Designing a minibinder for a DUF3024 domain-containing protein

The site on this target, a DUF3024 domain-containing protein from Desulfuromonadia, mixes strands with loops and oily side chains with polar groups. A binder faces the problem of covering the oily surface without stranding polar atoms that give up their water.

Target sequence: MRRMSTVMELPELLKKRAEKLLFTFCQQAADDEFRPRHIRYRIEGLHINLYEVRRSAQNPEQHKQLPMAKLRYSPELNQWTLHHQNGEHWQLYLNITPTLELSKLFSAIQQDPLGFFWQE

The starting binder has 65 residues: MPTKEDLDEFIEEFRKDAKDGDKAKLIERYIKGRKKFEGKDLRKLKKVFVELQQEVSKNNGFFFQ

In silico complex, binder last:
């Protein structure tokens, strides 16, 4: 414990559940028969940040991590909200109800009917 | 042949759907627009859609499903 600001962290049980679901989600995305996708995540405070990993077109030996989604946990409401990029900002995705069920949010990201999460 | 007139007309229909509070039609029209426009026109379309979707959600106080 040290100099830290008051950064809220996920409760340990919730974090372990999220990591299990994230592992499954990342694996399923990589194994998708029609459009395999390579996703990485970072858990930072109350946030899960998702990145798409792509090969650079100019230098195929390099990979880029493109931010694609952010999930925010609310301790007060005990639920996750999904956020998409809108320019320089993370913005609440209004096409799904906040929920504790991360699998519903992952399904929404995978389906991406509005084209908000997967970059060109 | 998509032109700037085509985009402006498409956006006008968006604004009508938002004024009517027709959330499903707004989404349906955006999905059609994603197939028709690209590049800077698509970025403008997305920006307008996000603004209108927020406006409709504020007035109704709920999330889209």
């Amino acid at each position: 414990m040290r100099r830290m600001s008051t950064v809220m962290e996920l409760p340990e049980l919730l974090k372990k559940r999220a990591e299990k679901l994230l592992f499954t989600f990342c694996q399923q995305a990589a194994d998708d028969e029609f459009r395999p996708r390579h996703i990485r995540y970072r858990i930072e405070g109350l946030h899960i940040n998702l990145y798409e990993v792509r090969r650079s077109a100019q230098n195929p030996e390099q990979h880029k991590q493109l931010p694609m989604a952010k999930l925010r946990y609310s301790p007060e409401l005990n639920q996750w909200t999904l956020h998409h990029q809108n320019g320089e900002h993370w913005q609440l995705y209004l096409n799904i109800t906040p929920t504790l069920e991360l699998s519903k949010l992952f399904s929404a990201i995978q389906q991406d009917p509005l084209g908000f999460f997967w970059q060109e | 042949m998509p032109t700037k007139e085509d985009l402006d007309e498409f956006i006008e229909e968006f604004r009508k759907d938002a004024k009517d509070g027709d959330k499903a039609k707004l989404i349906e029209r955006y999905i059609k627009g994603r197939k028709k426009f690209e590049g800077k026109d698509l970025r403008k379309l997305k920006k307008v859609f996000v603004e209108l979707q927020q406006e409709v959600s504020k007035n109704n106080g709920f999330f889209f499903q």

Every structure here, and every verdict that binding rises, falls or holds steady, comes from computation rather than measurement. Each design is compared with the parent, the leading sequence at that point, and its substitutions carry forward only if it becomes the new parent.

1. What does S57A do in helix 3 of the binder? The starting design has no reliable docked position, so S57 has no assignable contacts. Result: Predicted affinity is unchanged, and the parent stays. Removing the hydroxyl leaves the placement of the binder just as uncertain.

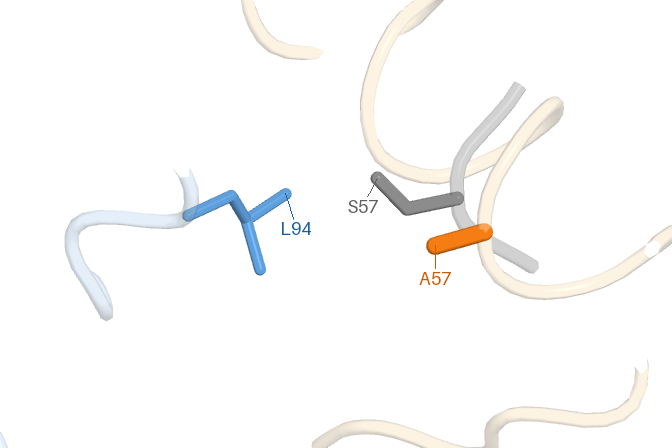
S57A near target L94, with the old side chain in gray, the new one in orange and target residues in blue. Here and below, any dashes link polar atoms that lie close in one sampled model; a bond that most other predictions lack is treated as absent in the text.

2. What about E12A, which removes a negative charge from helix 1? E12 likewise has no known partner. Result: The design comes out level in the prediction and is not kept. There is still no dependable model of the complex to interpret.

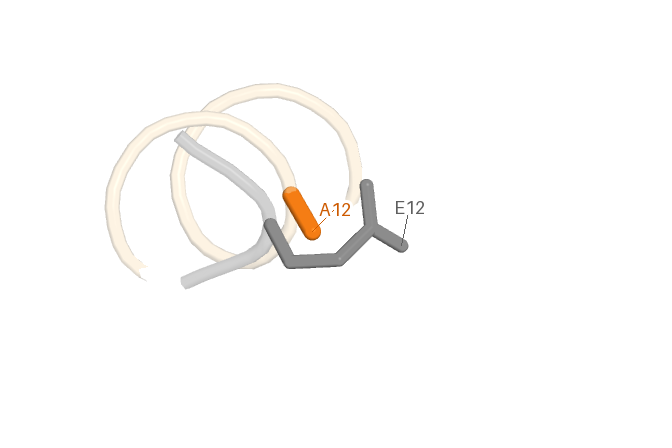
E12A, with no target residue close enough to draw.

3. How does the binder respond to V50I+Q54I? These residues lie a turn apart on helix 3, with no contacts yet established. Result: The design is predicted to bind more tightly and becomes the parent. A credible complex emerges, with I50 against target H84, N86 and F116, and I54 against target Q91. Together the isoleucines probably make a nonpolar ridge that seats the helix, since even polar side chains offer flat faces and methylene groups to rest on.

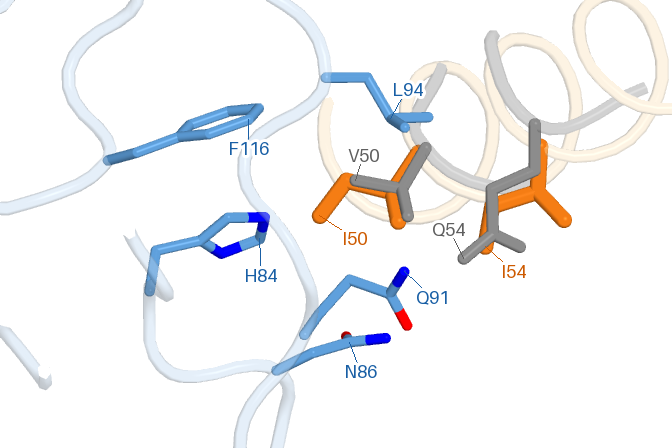
V50I+Q54I with target H84, N86, Q91, L94 and F116.

4. What follows from I27T+E38R+D41L? I27, in helix 2, grazes target N95 and L114, while E38 in a loop and D41 in helix 3 make no lasting contact. Result: The modelled interaction gets stronger, and all three carry forward. T27 grazes the same residues, R38 and L41 stay clear of the target, and I50 loses contact with target N86. These contacts do not explain the gain; altered charge or helix stability might contribute.

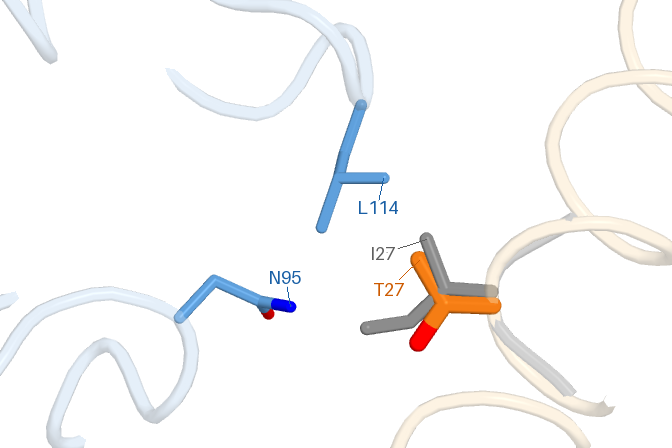
I27T beside target N95 and L114.

5. Where does I50V+Q65L lead? I50 rests on target H84 and F116, and the terminal Q65 has no steady partner. Result: Predicted affinity is lower, so the parent stands. V50 keeps F116 but trades H84 for Q91, while L65 only brushes target P98. Valine, a carbon shorter, may fill this space less well, although the terminal substitution could share the blame.

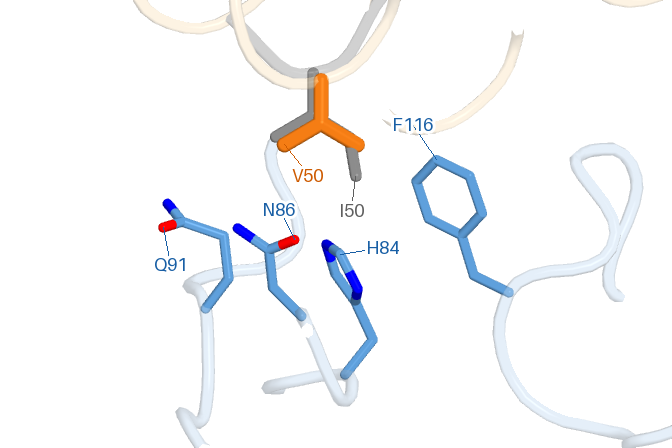
I50V with target H84, N86, Q91 and F116.

6. What happens when F64Y adds a hydroxyl to a ring in the binder's tail? F64 lies against target T97 and P98. Result: The modelled interaction is about as strong as before, and F64 is retained. Y64 holds no steady contact, which suggests that the ring's contact with those residues contributes little in this parent.

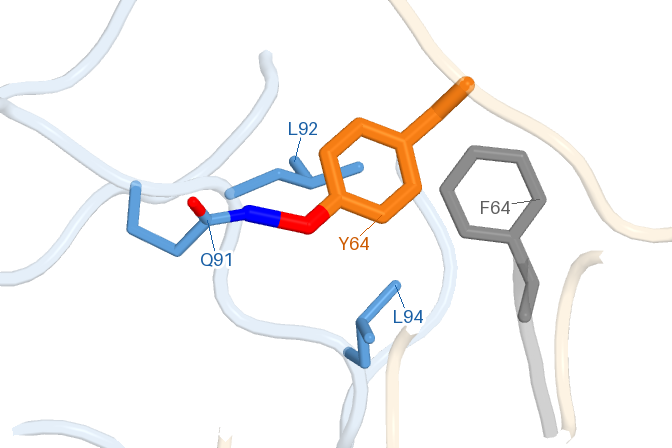
F64Y with target Q91, L92 and L94, the old binder superimposed on the new pose.

7. How does S57A fare in the present parent? S57 sits on helix 3, just within reach of target L94. Result: This time it comes out ahead in the prediction and is adopted. A57 also touches L94 only lightly, and F64 lets go of target P98. Alanine favors helices and suits an oily neighbor, advantages that may count only once the helix is docked, which would explain the contrast with design 1.

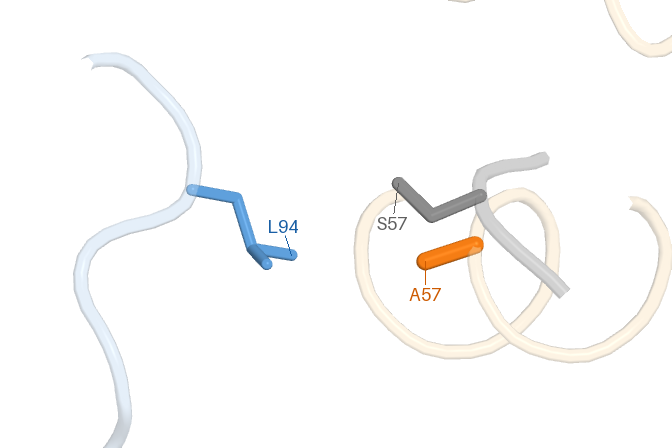
S57A beside target L94.

8. What is the effect of shortening a helix 2 side chain with L26A? L26 has no regular contact with the target. Result: Predicted binding holds steady, and the parent is unchanged. A26 also stays off the target. A57 settles against target L94, while Q53 leaves it and K23 loses its hydrogen bond to the L94 backbone. These shifts either offset one another or matter little.

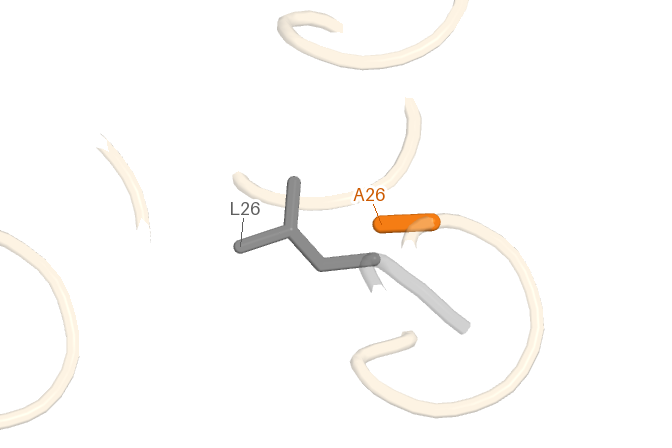
L26A, with no target residue near enough to show.

9. What do three substitutions along helix 2, A24Q+E28D+G33A, bring? None of the old residues engages the target. Result: Predicted affinity is higher, making this the new parent. The new residues do not engage it either, and Q53 even gives up a hydrogen bond to target N95. Replacing flexible glycine with alanine could steady the helix, but the contacts offer no explanation and no substitution is isolated.

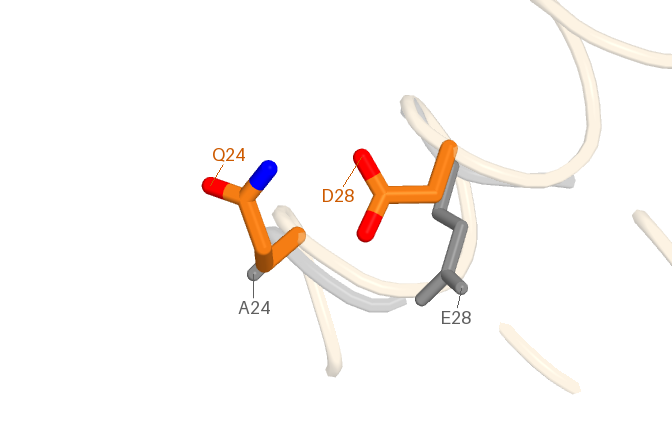
A24Q+E28D, with no target residue in drawing range.

10. How do leucines behave in helix 3, in F49L+I50L? F49 covers target L114 and F116, and I50 meets target H84 and F116. Result: The design is predicted to bind far more weakly and is dropped. L50 keeps those partners and adds N86, but L49 loses L114 and scarcely reaches F116. Y30 and K46 lose hydrogen bonds to the target backbone, and Q53 leaves L94. New bonds from T27 and Q53 to target N95, and from R34 to the P113 backbone, do not compensate. The missing ring is a plausible cause, though I50L may contribute.

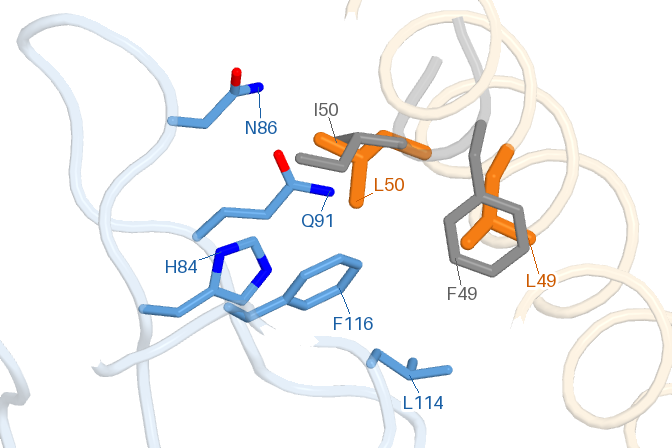
F49L+I50L with target H84, N86, Q91, L114 and F116.

11. Does M1N, at the binder's amino terminus, make a difference? M1 has no stable contact with the target. Result: Predicted affinity stays much the same, so M1 remains. N1 finds no partner either. Elsewhere I50 regains target N86 and K46 loses its bond to the target G115 backbone, so that bond can apparently lapse without a net penalty.

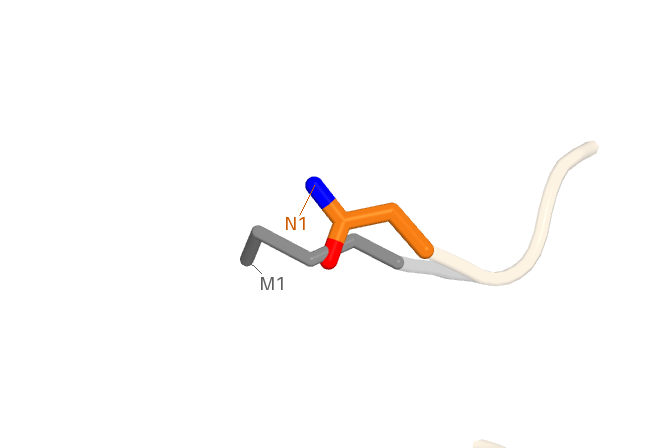
M1N, with no target residue close enough to appear.

12. What comes of R34M+F49L+I54L? R34, in helix 2, lies along target L114 and hydrogen-bonds to its backbone; F49 covers target L114 and F116; I54 touches target Q91. Result: The design falls far behind in the prediction and is set aside. It can no longer be placed reliably on the target. Methionine lacks arginine's hydrogen-bond donors and leucine lacks phenylalanine's broad face, so the hold on L114 may suffer from both sides. The share of I54L is unknown.

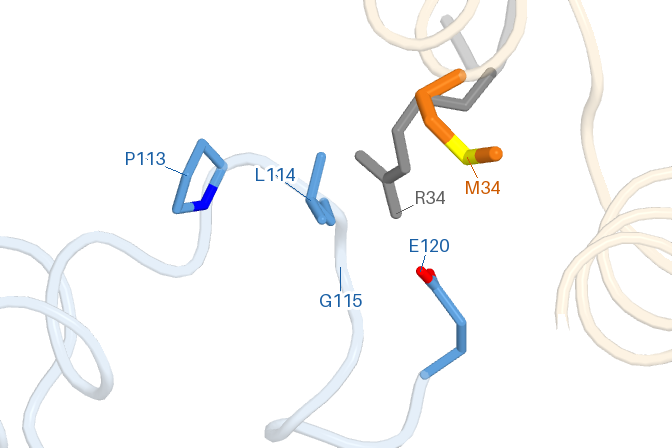
R34M with target P113, L114, G115 and E120, the variant superimposed on the parent's pose.

13. And R34Y+F49E+F64L? R34 and F49 both meet target L114, F49 also meets F116, and in this parent F64 rests on target L92 and L94. Result: Predicted affinity is far lower, and the parent is retained. Again no trustworthy complex forms. Glutamate would put a charge against oily side chains, tyrosine may not reproduce arginine's reach to the backbone, and leucine offers the tail less surface. Any of these could contribute.

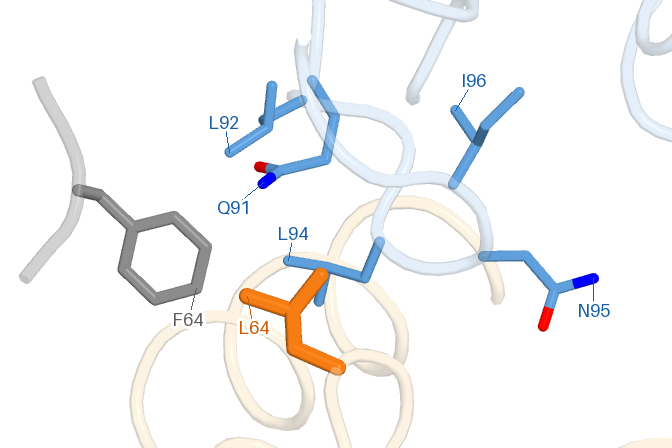
F64L with target Q91, L92, L94, N95 and I96, the variant overlaid on the parent's pose.

14. What if the charges on helix 1 are rearranged by E12A+K19A+D20R? None of these residues has a steady target partner. Result: The prediction shows no real change, and the substitutions are not kept. The replacements also stay clear of the target, which suggests that these positions tolerate changes in charge.

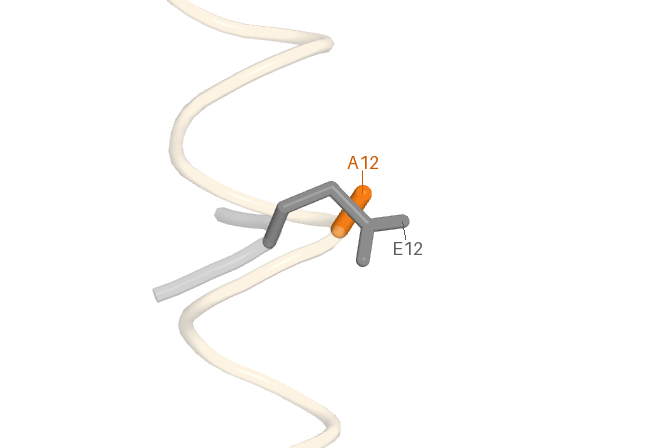
E12A, with no target residue near enough to be drawn.

15. How does Q53V+I54K+F64S compare? On helix 3, Q53 touches target L94 and I54 touches target Q91, while F64 covers target L92 and L94. Result: The modelled interaction gets much weaker, and the design is discarded. V53 and K54 keep the same partners, but S64 has none, and F62 also comes off L94 as K23 moves against it. Small, polar serine probably loosens the tail's cover of the leucines, though a charge at 54 or a branched side chain at 53 may also cost something.

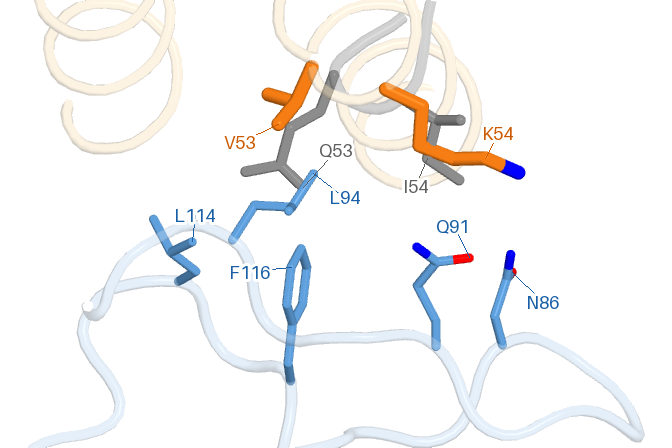
Q53V+I54K with target N86, Q91, L94, L114 and F116.

16. What does R34E+F62Q+Q65D do? R34 bonds to the backbone of target L114, F62 in the tail covers target L92 and L94, and Q65 skims target R72 and L77. Result: This design is predicted to bind much more weakly, so the parent continues. E34 still lies against L114 but bonds to the G115 backbone instead. Y30 and K46 lose their backbone bonds, I50 gains N86, and neither Q62 nor D65 holds a contact. The reversed charge may upset the hydrogen bonding along this target loop, while the loss of F62's ring likely leaves the leucines less covered.

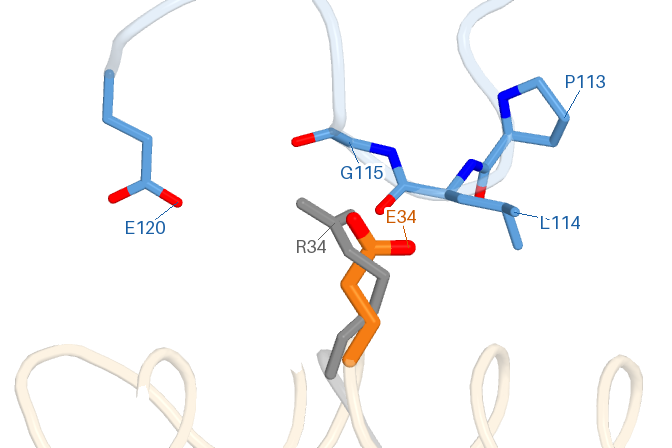
R34E with target P113, L114, G115 and E120.

17. What is the effect of I31T+F49Y+Q65N? I31, in helix 2, presses on target L114, F49 covers target L114 and F116, and Q65 lightly touches target R72 and L77. Result: It comes out behind in the prediction and is not adopted. Y49 keeps both partners, but T31 hardly reaches L114 and N65 loses contact. K46 leaves target F116, while Q53 gains a bond to target N95. Added hydroxyls may suit this oily patch poorly. The milder loss than in designs 10, 12 and 13 fits a preference for a ring at 49, without proving it.

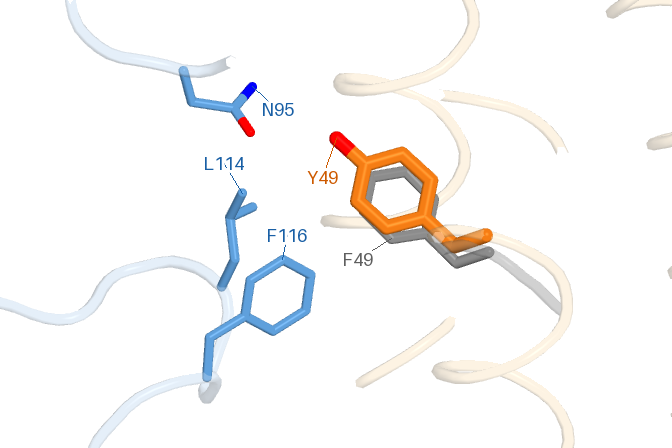
F49Y with target N95, L114 and F116.

The best design overall is design 9, which is predicted to bind far more tightly than the start and has a confidently modelled interface. It carries A24Q+I27T+E28D+G33A+E38R+D41L+V50I+Q54I+S57A.

Final sequence: MPTKEDLDEFIEEFRKDAKDGDKQKLTDRYIKARKKFRGKLLRKLKKVFIELQIEVAKNNGFFFQ

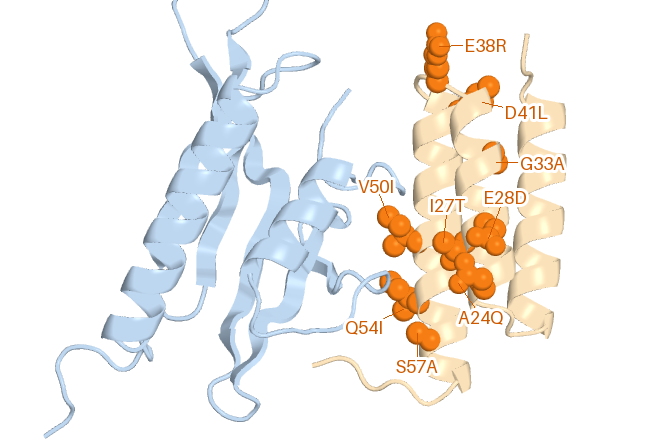
The final complex, with the target in pale blue, the binder in pale orange and side chains that differ from the start as orange spheres.

What does this target want from a binder? The predictions favor nonpolar cover for target L114 and F116, supplied by the rings of binder Y30 and F49 and by I31 against L114. Beside this patch they favor hydrogen-bond donors that reach the target backbone: Y30 and R34 to L114, and K46 to G115. Along helix 3 they favor isoleucine at 50, against target H84 and F116, isoleucine at 54, against target Q91, and alanine at 57.

Target L92 and L94 form a second oily patch, where the predictions favor the aromatic tail residues F62 and F64. Binder Q53 and K23 also meet L94, though their contacts appear more dispensable.

The substitutions to avoid are those that shrink or add polarity to the nonpolar contact residues, or that replace R34. Most of this evidence comes from combined substitutions, so it supports the pattern more firmly than any single choice. Extra hydrogen bonds to target N95 do not rescue predicted affinity when packing is lost, and the positions tried at the amino terminus and on helix 1 appear free to vary.